# Designing a minibinder against a DNA repair methyltransferase

The target is a methylated-DNA--[protein]-cysteine S-methyltransferase from a marine metagenome.

Target sequence: MIEYTTLNSPIGEIYIVAVKEGVVKISFSTESPQELEKYCQKHLGAGVREGSEYTRDAKQQILKYLEGKSQSLDFPVIHLNSPFRKKVLEAERNIPYGETRSYGEVAKMVNNPRASRAVGSANAENPLPLYFPCHRIISSNGSLGGYGGGLGVKKYLLDLEAKSL

Starting binder sequence: SLFDLFGDNYEERRAAIIKALLFVEDLKDKEDAKRIRELIKKYNDTNKPEDFKEAMSFLKKVYAKSQKEKQ

Backbone model:
């Protein structure tokens, strides 16, 4: 059985979804348990239940991060994605806390300098936000660009990281 | 078996891998469970189709063996 838990946070309710081997999804959406079940059946091929055995470490780390008490997340994850999207999100994890990069800079980091739009698409489909810090990617002109959890969340995370340096 | 139904697309491979990990949680043969986890980790690290096929081939053998042992 896949486990989920919820976390109330300054950016709203967060769902953490895990199997024994690691976290498979983090969501900022206000999904019901029914919608999460539907997602897990469709995309993970199994049912889900509320539980803390597989989710506890990630929940504690995410809470500390959102409170500005920790700058890193290192819980186990299972990141199953296309090769390009996996490479993008893993490269973005190397961007230091409190720093930003442009979409074009990330495209260069993955040796595909013309792929800025594909970087944006990889970020939009990020199954593990916070762990893969796609909020640190902004437009070259300094505007926020997009964010799956909404620009309010993205601004909150950038302000949190700048304040906590 | 259910694992025979998954094709080569990314979403189907993701579901197959998750189901494999759930299956091994209760597997009595700990060496087979360890081997399956190693093959899945290899695929997760490499993203190569041949590593997925190797994991699924071994999983099919283990699944068939576990069903005979229940009878």
């Amino acid at each position: 059985m896949i486990e989920y838990t919820t976390l109330n946070s300054p950016i709203g309710e967060i769902y953490i979804v895990a199997v024994k081997e690691g976290v498979v999804k983090i969501s900022f959406s206000t999904e019901s348990p029914q919608e999460l079940e539907k997602y897990c059946q469709k995309h993970l091929g199994a049912g889900v239940r509320e539980g803390s055995e597989y989710t506890r470490d990630a929940k504690q780390q995410i809470l500390k991060y959102l409170e500005g008490k920790s700058q890193s997340l290192d819980f186990p994850v299972i990141h199953l994605n296309s090769p390009f999207r996996k490479k993008v999100l893993e490269a973005e994890r190397n961007i230091p806390y409190g720093e930003t990069r442009s979409y074009g800079e990330v495209a260069k980091m993955v040796n595909n300098p013309r792929a800025s739009r594909a970087v944006g698409s990889a970020n939009a489909e990020n199954p593990l936000p916070l762990y893969f810090p796609c909020h640190r990617i902004i437009s070259s002109n300094g505007s926020l660009g997009g964010y799956g959890g909404g620009l309010g969340v993205k601004k909150y995370l950038l302000d949190l990281e700048a304040k906590s340096l | 078996s259910l694992f025979d139904l998954f094709g080569d697309n990314y979403e189907e491979r993701r579901a197959a891998i998750i189901k494999a990990l759930l299956f091994v949680e209760d597997l009595k043969d700990k060496e087979d469970a360890k081997r399956i986890r190693e093959l899945i980790k290899k695929y997760n690290d490499t993203n190569k189709p041949e590593d997925f096929k190797e994991a699924m081939s071994f999983l099919k053998k283990v699944y068939a063996k576990s069903q005979k042992e229940k009878q």

Nothing here has been tested at the bench: all structures and effects on binding are a model's predictions.

## The middle of binder helix 2

The first candidate has valine in place of the binder's Ile17, which rests against target Leu80. The mutation is predicted to be advantageous. Val17 still meets Leu80, while new hydrogen bonds link binder Tyr10 to target Arg85, and binder Asn44 to the target backbone at Val77 and His79. Removing one carbon may let neighboring parts of the binder settle closer. This design becomes the parent, the running best on which further mutations are made.

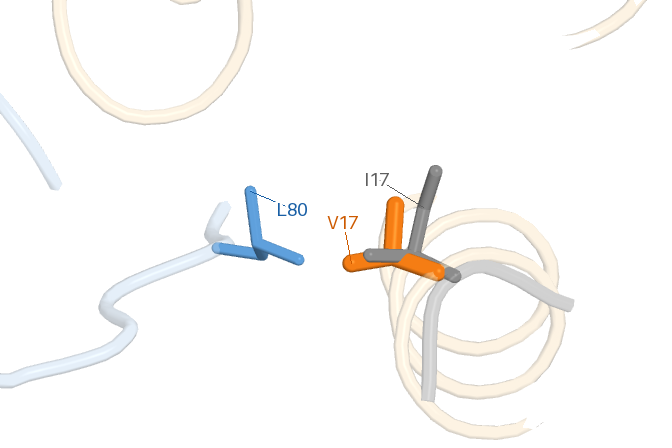
Valine in place of Ile17 beside target Leu80, with the old side chain gray, the new one orange and the target blue. Here and below, any dashes link polar atoms that lie close in one sampled model; the text counts only contacts that most of the models share.

Next come isoleucine in place of Val17, which touches target Leu80, and methionine in place of Leu21, which touches target Glu21. The pair is computed to be strongly unfavorable, and the binder can no longer be placed reliably. Since Ile17 merely restores the starting residue, suspicion falls on Met21, whose flexible chain may fit less well than branched leucine.

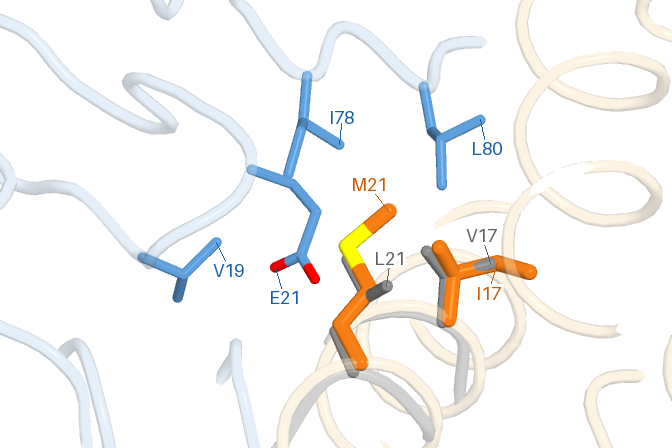
Methionine in place of Leu21 and isoleucine in place of Val17, with target Val19, Glu21, Ile78 and Leu80.

## The rim around the start of binder helix 2

One candidate combines valine in place of Leu5, a helix 1 residue without lasting target contact, and glutamate in place of Asp8, a loop residue that grazes target Ser82. These mutations are predicted to be tolerated, with no real change, and are not kept. Neither new residue engages the target. Binder Tyr10 loses its hydrogen bond to target Arg85, which suggests that this bond is dispensable.

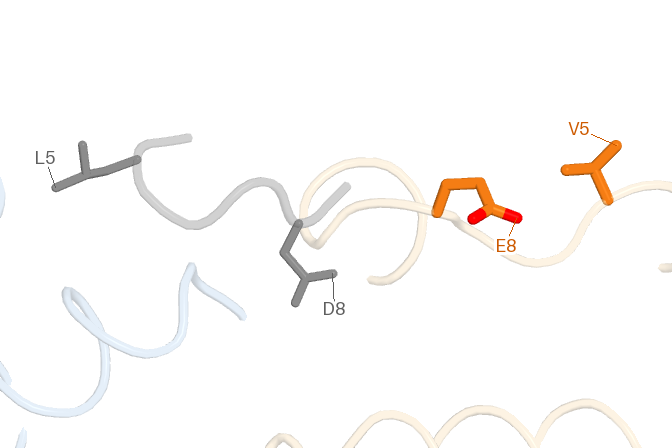
Valine in place of Leu5 and glutamate in place of Asp8, with the old binder overlaid on the new pose and no target residue close enough to draw.

Valine in place of Leu5 returns, now with glutamate in place of Arg13, which brushes target Leu80 from helix 2. This combination is predicted to be damaging. Glu13 still brushes Leu80, Val5 just reaches target Arg85, and binder Tyr10 again loses its bond. As Val5 is tolerated in the previous pairing, the charge reversal is the likelier cause, though the contacts do not show why.

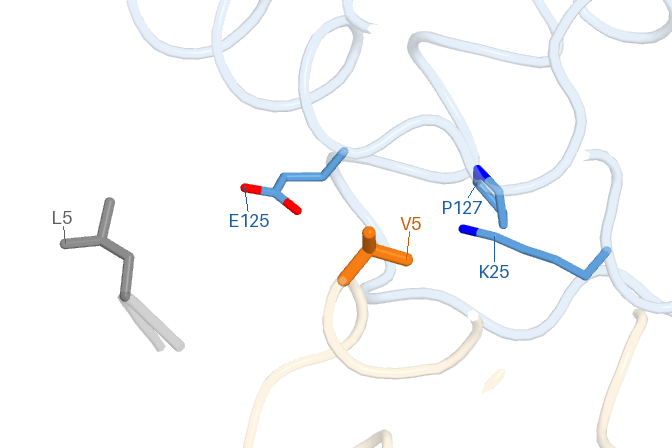
Valine in place of Leu5, with the old binder overlaid on the new pose and target Lys25, Glu125 and Pro127 drawn.

Binder Tyr10 lies against target Asn81 and Ser82 and bonds to Arg85, while binder Asn47, in a loop, leans on target Lys86. Phenylalanine in place of Tyr10, together with glutamate in place of Asn47, is computed to be very unfavorable. Phe10 adds contact with target Pro83 but lacks the bonding hydroxyl, and Glu47 forms a salt bridge with Lys86. Binder Asn44 also loses its bonds to target Val77 and His79. The new charge pair apparently cannot offset the disturbance, and neither mutation can be blamed alone.

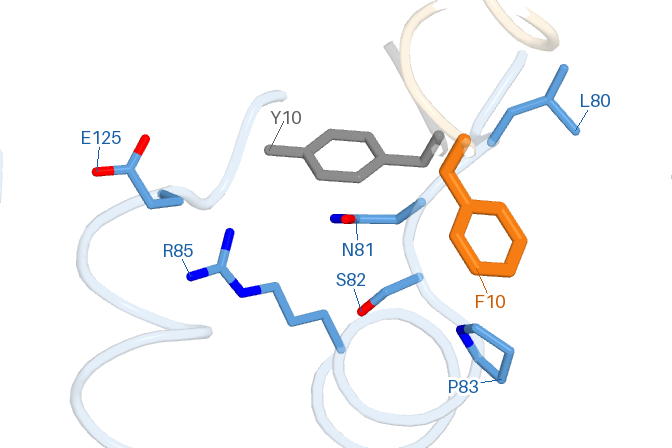
Phenylalanine in place of Tyr10, near target Asn81, Ser82, Pro83 and Arg85.

Consider tryptophan in place of Glu11, a helix 2 residue that only skims target His43. The substitution is predicted to be damaging. Trp11 makes just a glancing contact with target Tyr39, so its large ring probably finds nowhere to bury itself.

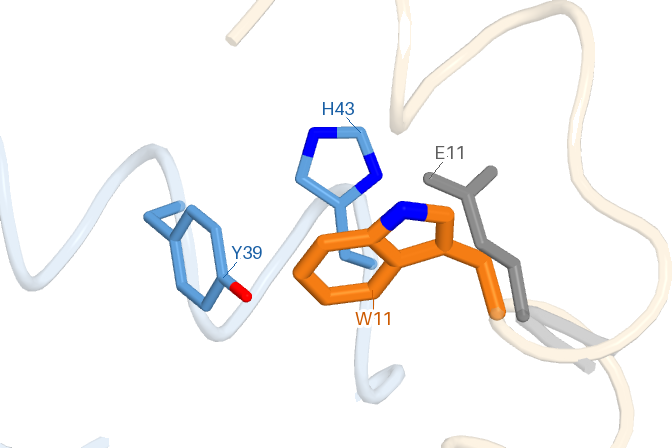
Tryptophan in place of Glu11, with target Tyr39 and His43.

## Around target Leu80 and Lys86

Another candidate has glutamate in place of Leu2, which makes no stable target contact from helix 1, and leucine in place of Asn47, the neighbor of target Lys86. It is computed to be unfavorable. Leu47 stays against Lys86, but contacts shift elsewhere: binder Arg14 leaves target Leu44 and bonds to the backbone of target Val24, and hydrogen bonds to target Arg85 and Val77 disappear. Either mutation could be altering how the binder sits.

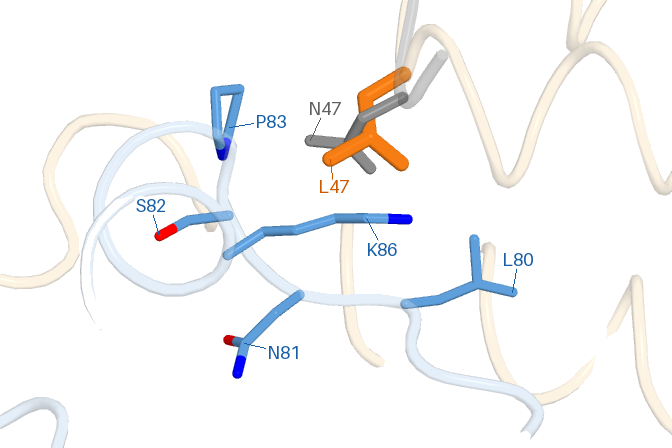
Leucine in place of Asn47, near target Asn81, Pro83 and Lys86.

In helix 3, binder Asn44 bonds to the target backbone at Val77 and His79, and through its own backbone to target Lys86. Leucine in place of Asn44 is predicted to be tolerated, about level with the parent, which is retained. Leu44 keeps the Lys86 bond and settles against target Ile78 and Leu80, while binder Val17 and Asn47 lose their target contacts. New hydrophobic packing seems roughly to repay the lost interactions.

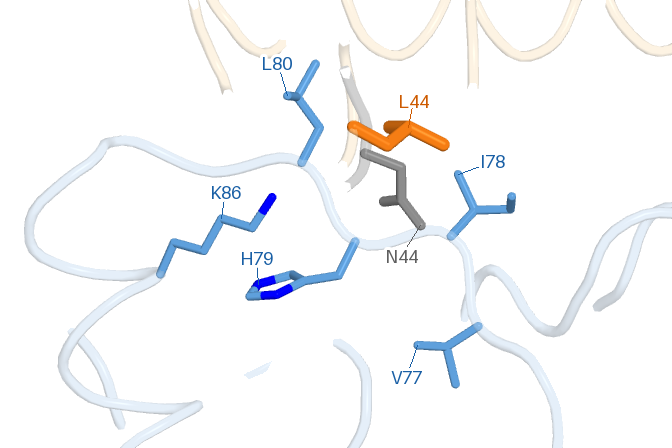
Leucine in place of Asn44, with target Val77, Ile78, His79, Leu80 and Lys86.

Binder Ile18 reaches from helix 2 into a hydrophobic patch of target Ile2, Val19, Leu44 and Ile78. With phenylalanine in place of Ile18 and isoleucine in place of the noncontacting Leu2, the result is computed to be unfavorable. Phe18 exchanges target Ile2 for Val24, and binder Arg14 swings from target Leu44 to His43. The rigid ring may be too bulky for this patch, although the mutation at position 2 could contribute.

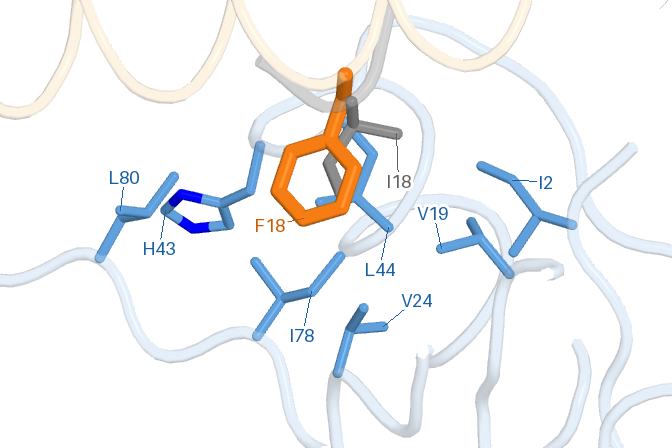
Phenylalanine in place of Ile18, among target Ile2, Val19, Val24, Leu44 and Ile78.

Now take tryptophan in place of Asp8, which grazes target Ser82, and aspartate in place of Asn44, the partner of the target backbone at Val77 and His79. Together they are predicted to be severely damaging. Trp8 finds no lasting contact. Asp44 touches target Leu80 and gains a salt bridge with Lys86, but gives up the Val77 and His79 bonds. Leucine sheds those bonds without net cost, so a plausible problem is placing a charge beside a hydrophobic surface, though Trp8 cannot be excluded.

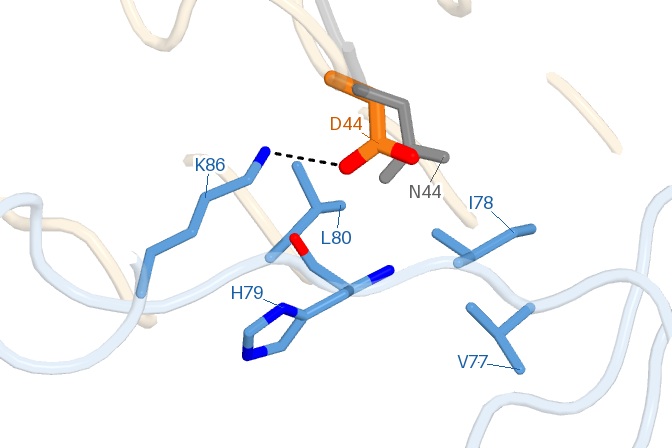
Aspartate in place of Asn44, with target Val77, His79, Leu80 and Lys86.

## The face of helix 2 and the loop after helix 3

Binder Arg14 lies across target Leu44 and Leu80, and binder Lys19 rests on target Gly45. A candidate with alanine in place of Arg14 and glutamine in place of Lys19 is computed to be favorable and becomes the parent. Ala14 keeps the Leu80 contact, Gln19 hydrogen-bonds to the backbone of Leu44 and Gly45, and binder Ile18 now reaches Leu80. Binder Asn47 gains a bond to target Lys86, while those to target Arg85 and Val77 lapse. The amide plausibly suits the exposed backbone at the end of a target helix, and alanine may allow a closer approach, but their contributions cannot be separated.

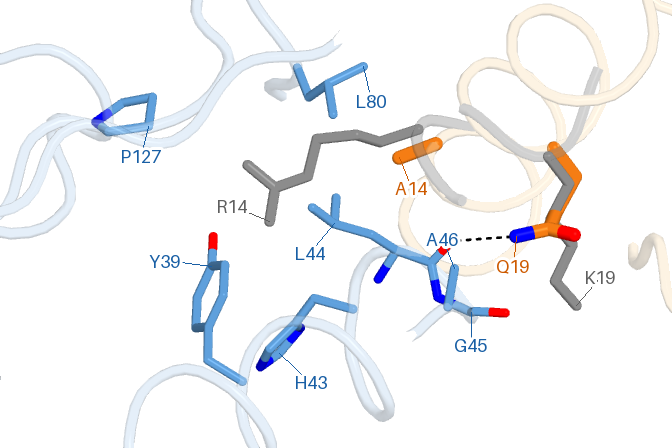
Alanine in place of Arg14 and glutamine in place of Lys19, near target His43, Leu44, Gly45 and Leu80.

The following candidate carries lysine in place of Leu21, which sits against target Glu21. This single mutation is predicted to be highly damaging. No dependable binding arrangement emerges, despite the prospect of pairing opposite charges. As with methionine here, the likely lesson is that leucine's compact, branched, nonpolar shape matters.

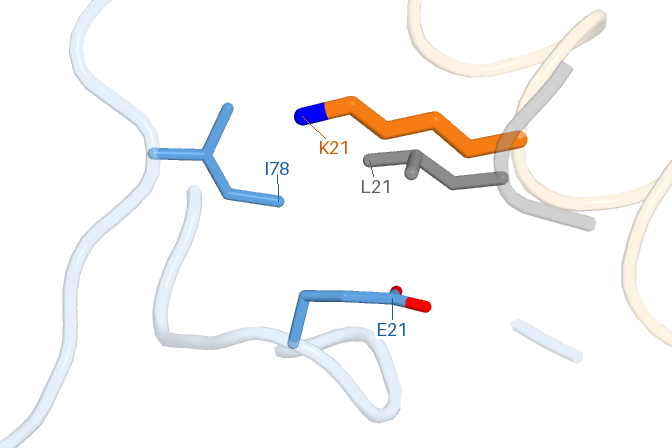
Lysine in place of Leu21, with target Glu21 and Ile78.

In this parent, binder Asn47 touches target Pro83 and Lys86 and hydrogen-bonds to the latter, whereas binder Asp26, in helix 2, has no regular target partner. Glutamate in place of Asp26 with methionine in place of Asn47 is predicted to be advantageous, and both pass into the new parent. Glu26 remains unengaged, and Met47 touches the same residues without the hydrogen bond. Methionine may mold to the proline ring and lysine's carbon chain in a way that leucine does not, but the contacts alone do not explain the gain, and Glu26 may share in it.

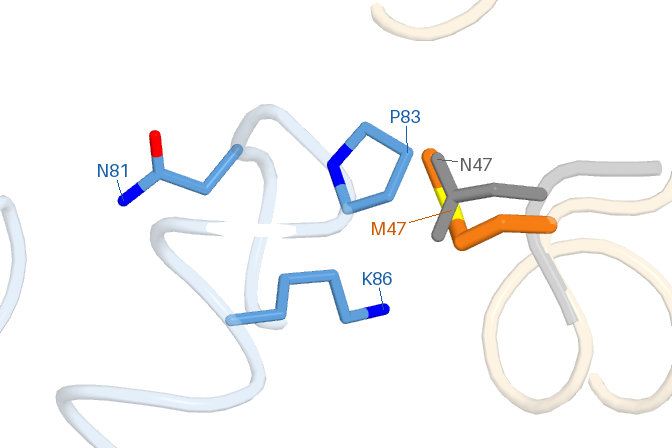
Methionine in place of Asn47, with target Asn81, Pro83 and Lys86.

## Around target Leu44 and the target's N terminus

Asparagine in place of Leu5, which is away from the interface, is paired with proline in place of Ala15, which lightly contacts target His43 and Leu44. The outcome is computed to be unfavorable. Asn5 stays unengaged and Pro15 presses against Leu44, but binder Gln19 loses its bond to that residue's backbone. Proline lacks the backbone hydrogen that a helix relies on, so it may distort helix 2.

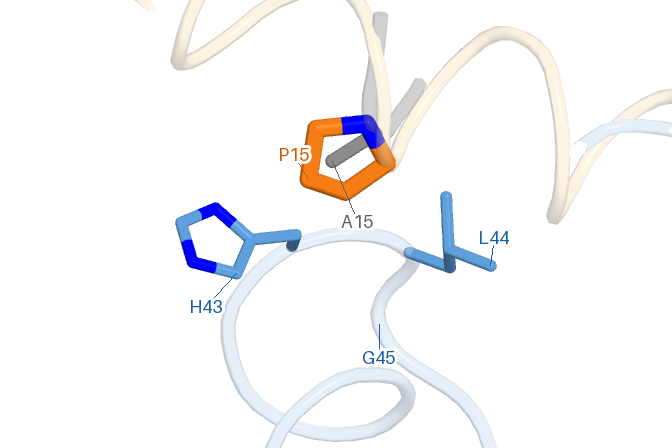
Proline in place of Ala15, with target His43, Leu44 and Gly45.

Binder Gln19 bonds to the target backbone at Leu44 and Gly45, and binder Arg37, in helix 3, forms a salt bridge with target Glu21. Introducing aspartate in place of Gln19 and threonine in place of Arg37 is predicted to be very damaging. Only faint contacts remain, Asp19 with Leu44 and Thr37 with Glu21. Aspartate is shorter than glutamine and cannot donate hydrogen bonds to backbone carbonyls, and threonine lacks arginine's reach and charge. Either loss, or both, could account for the result.

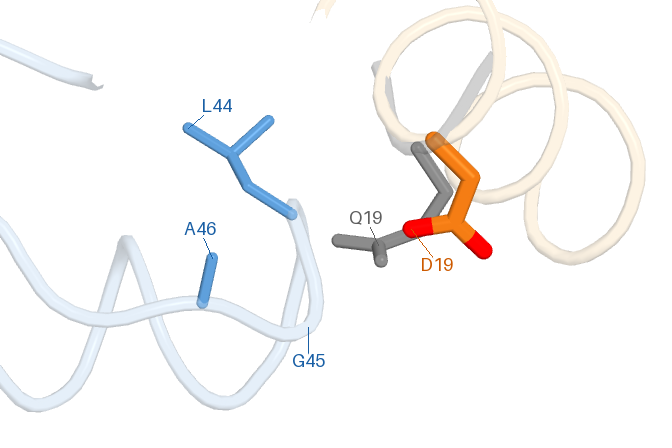
Aspartate in place of Gln19, with target Leu44, Gly45 and Ala46.

Farther along helix 2, binder Leu22 covers target Met1 and Ile2. Binder Glu25 bonds to the backbone of target Met1 and touches target Lys20, close to the like charge of target Glu21. Alanine in place of Leu22 with lysine in place of Glu25 is computed to be strongly unfavorable. The model finds no trustworthy placement, so there are no new contacts to read. Lost hydrophobic cover or a lost backbone bond may outweigh any relief of charge repulsion.

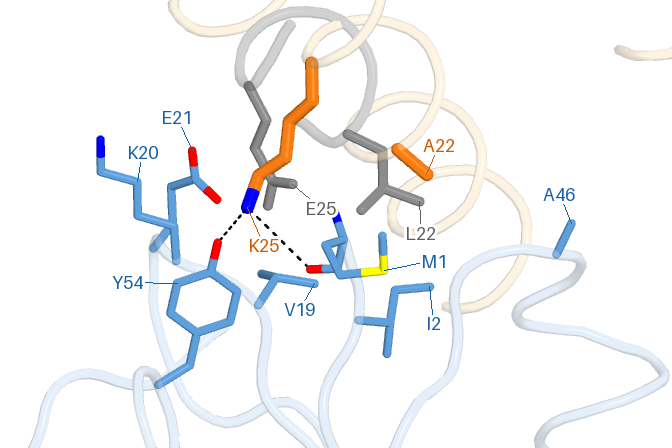
Lysine in place of Glu25 and alanine in place of Leu22, near target Met1, Ile2, Lys20 and Glu21.

## The whole interface

The best design carries Ala14, Val17, Gln19, Glu26 and Met47, a combination computed to be far more favorable than the starting binder, and its interface is modelled with confidence.

Final binder sequence: SLFDLFGDNYEERAAAVIQALLFVEELKDKEDAKRIRELIKKYNDTMKPEDFKEAMSFLKKVYAKSQKEKQ

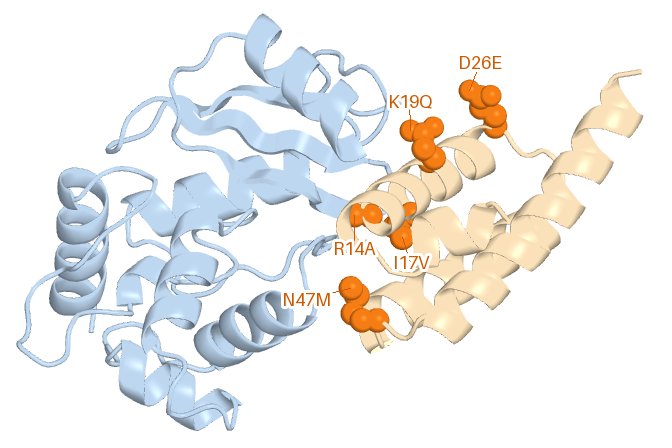
The final complex, with the target pale blue, the binder pale orange and the side chains that differ from the start as orange spheres.

The predictions favor a binder whose helix 2 presents small or branched aliphatic side chains: Ala14 and Ile18 toward target Leu80, with Ile18 also meeting target Leu44, Leu21 against target Glu21, and Leu22 over target Met1 and Ile2. Valine is preferred to isoleucine at binder position 17.

Around this core, they favor polar groups that reach the target's backbone: binder Gln19 to Leu44 and Gly45, binder Glu25 to Met1, and binder Asn44 to His79, although leucine is tolerated in place of Asn44. Binder Arg37 pairs with target Glu21, binder Tyr10 covers target Asn81 and Ser82, and flexible, nonpolar binder Met47 lies against target Pro83 and Lys86.

Single mutations argue against lysine at binder position 21 and tryptophan at 11. Paired mutations argue, less decisively, against methionine at 21, an aromatic ring at 18, proline at 15, and shorter side chains at 19, 22 or 37. Simple charge matching is a poor guide here, since the candidates that add a salt bridge to target Lys86 are predicted to bind much less well.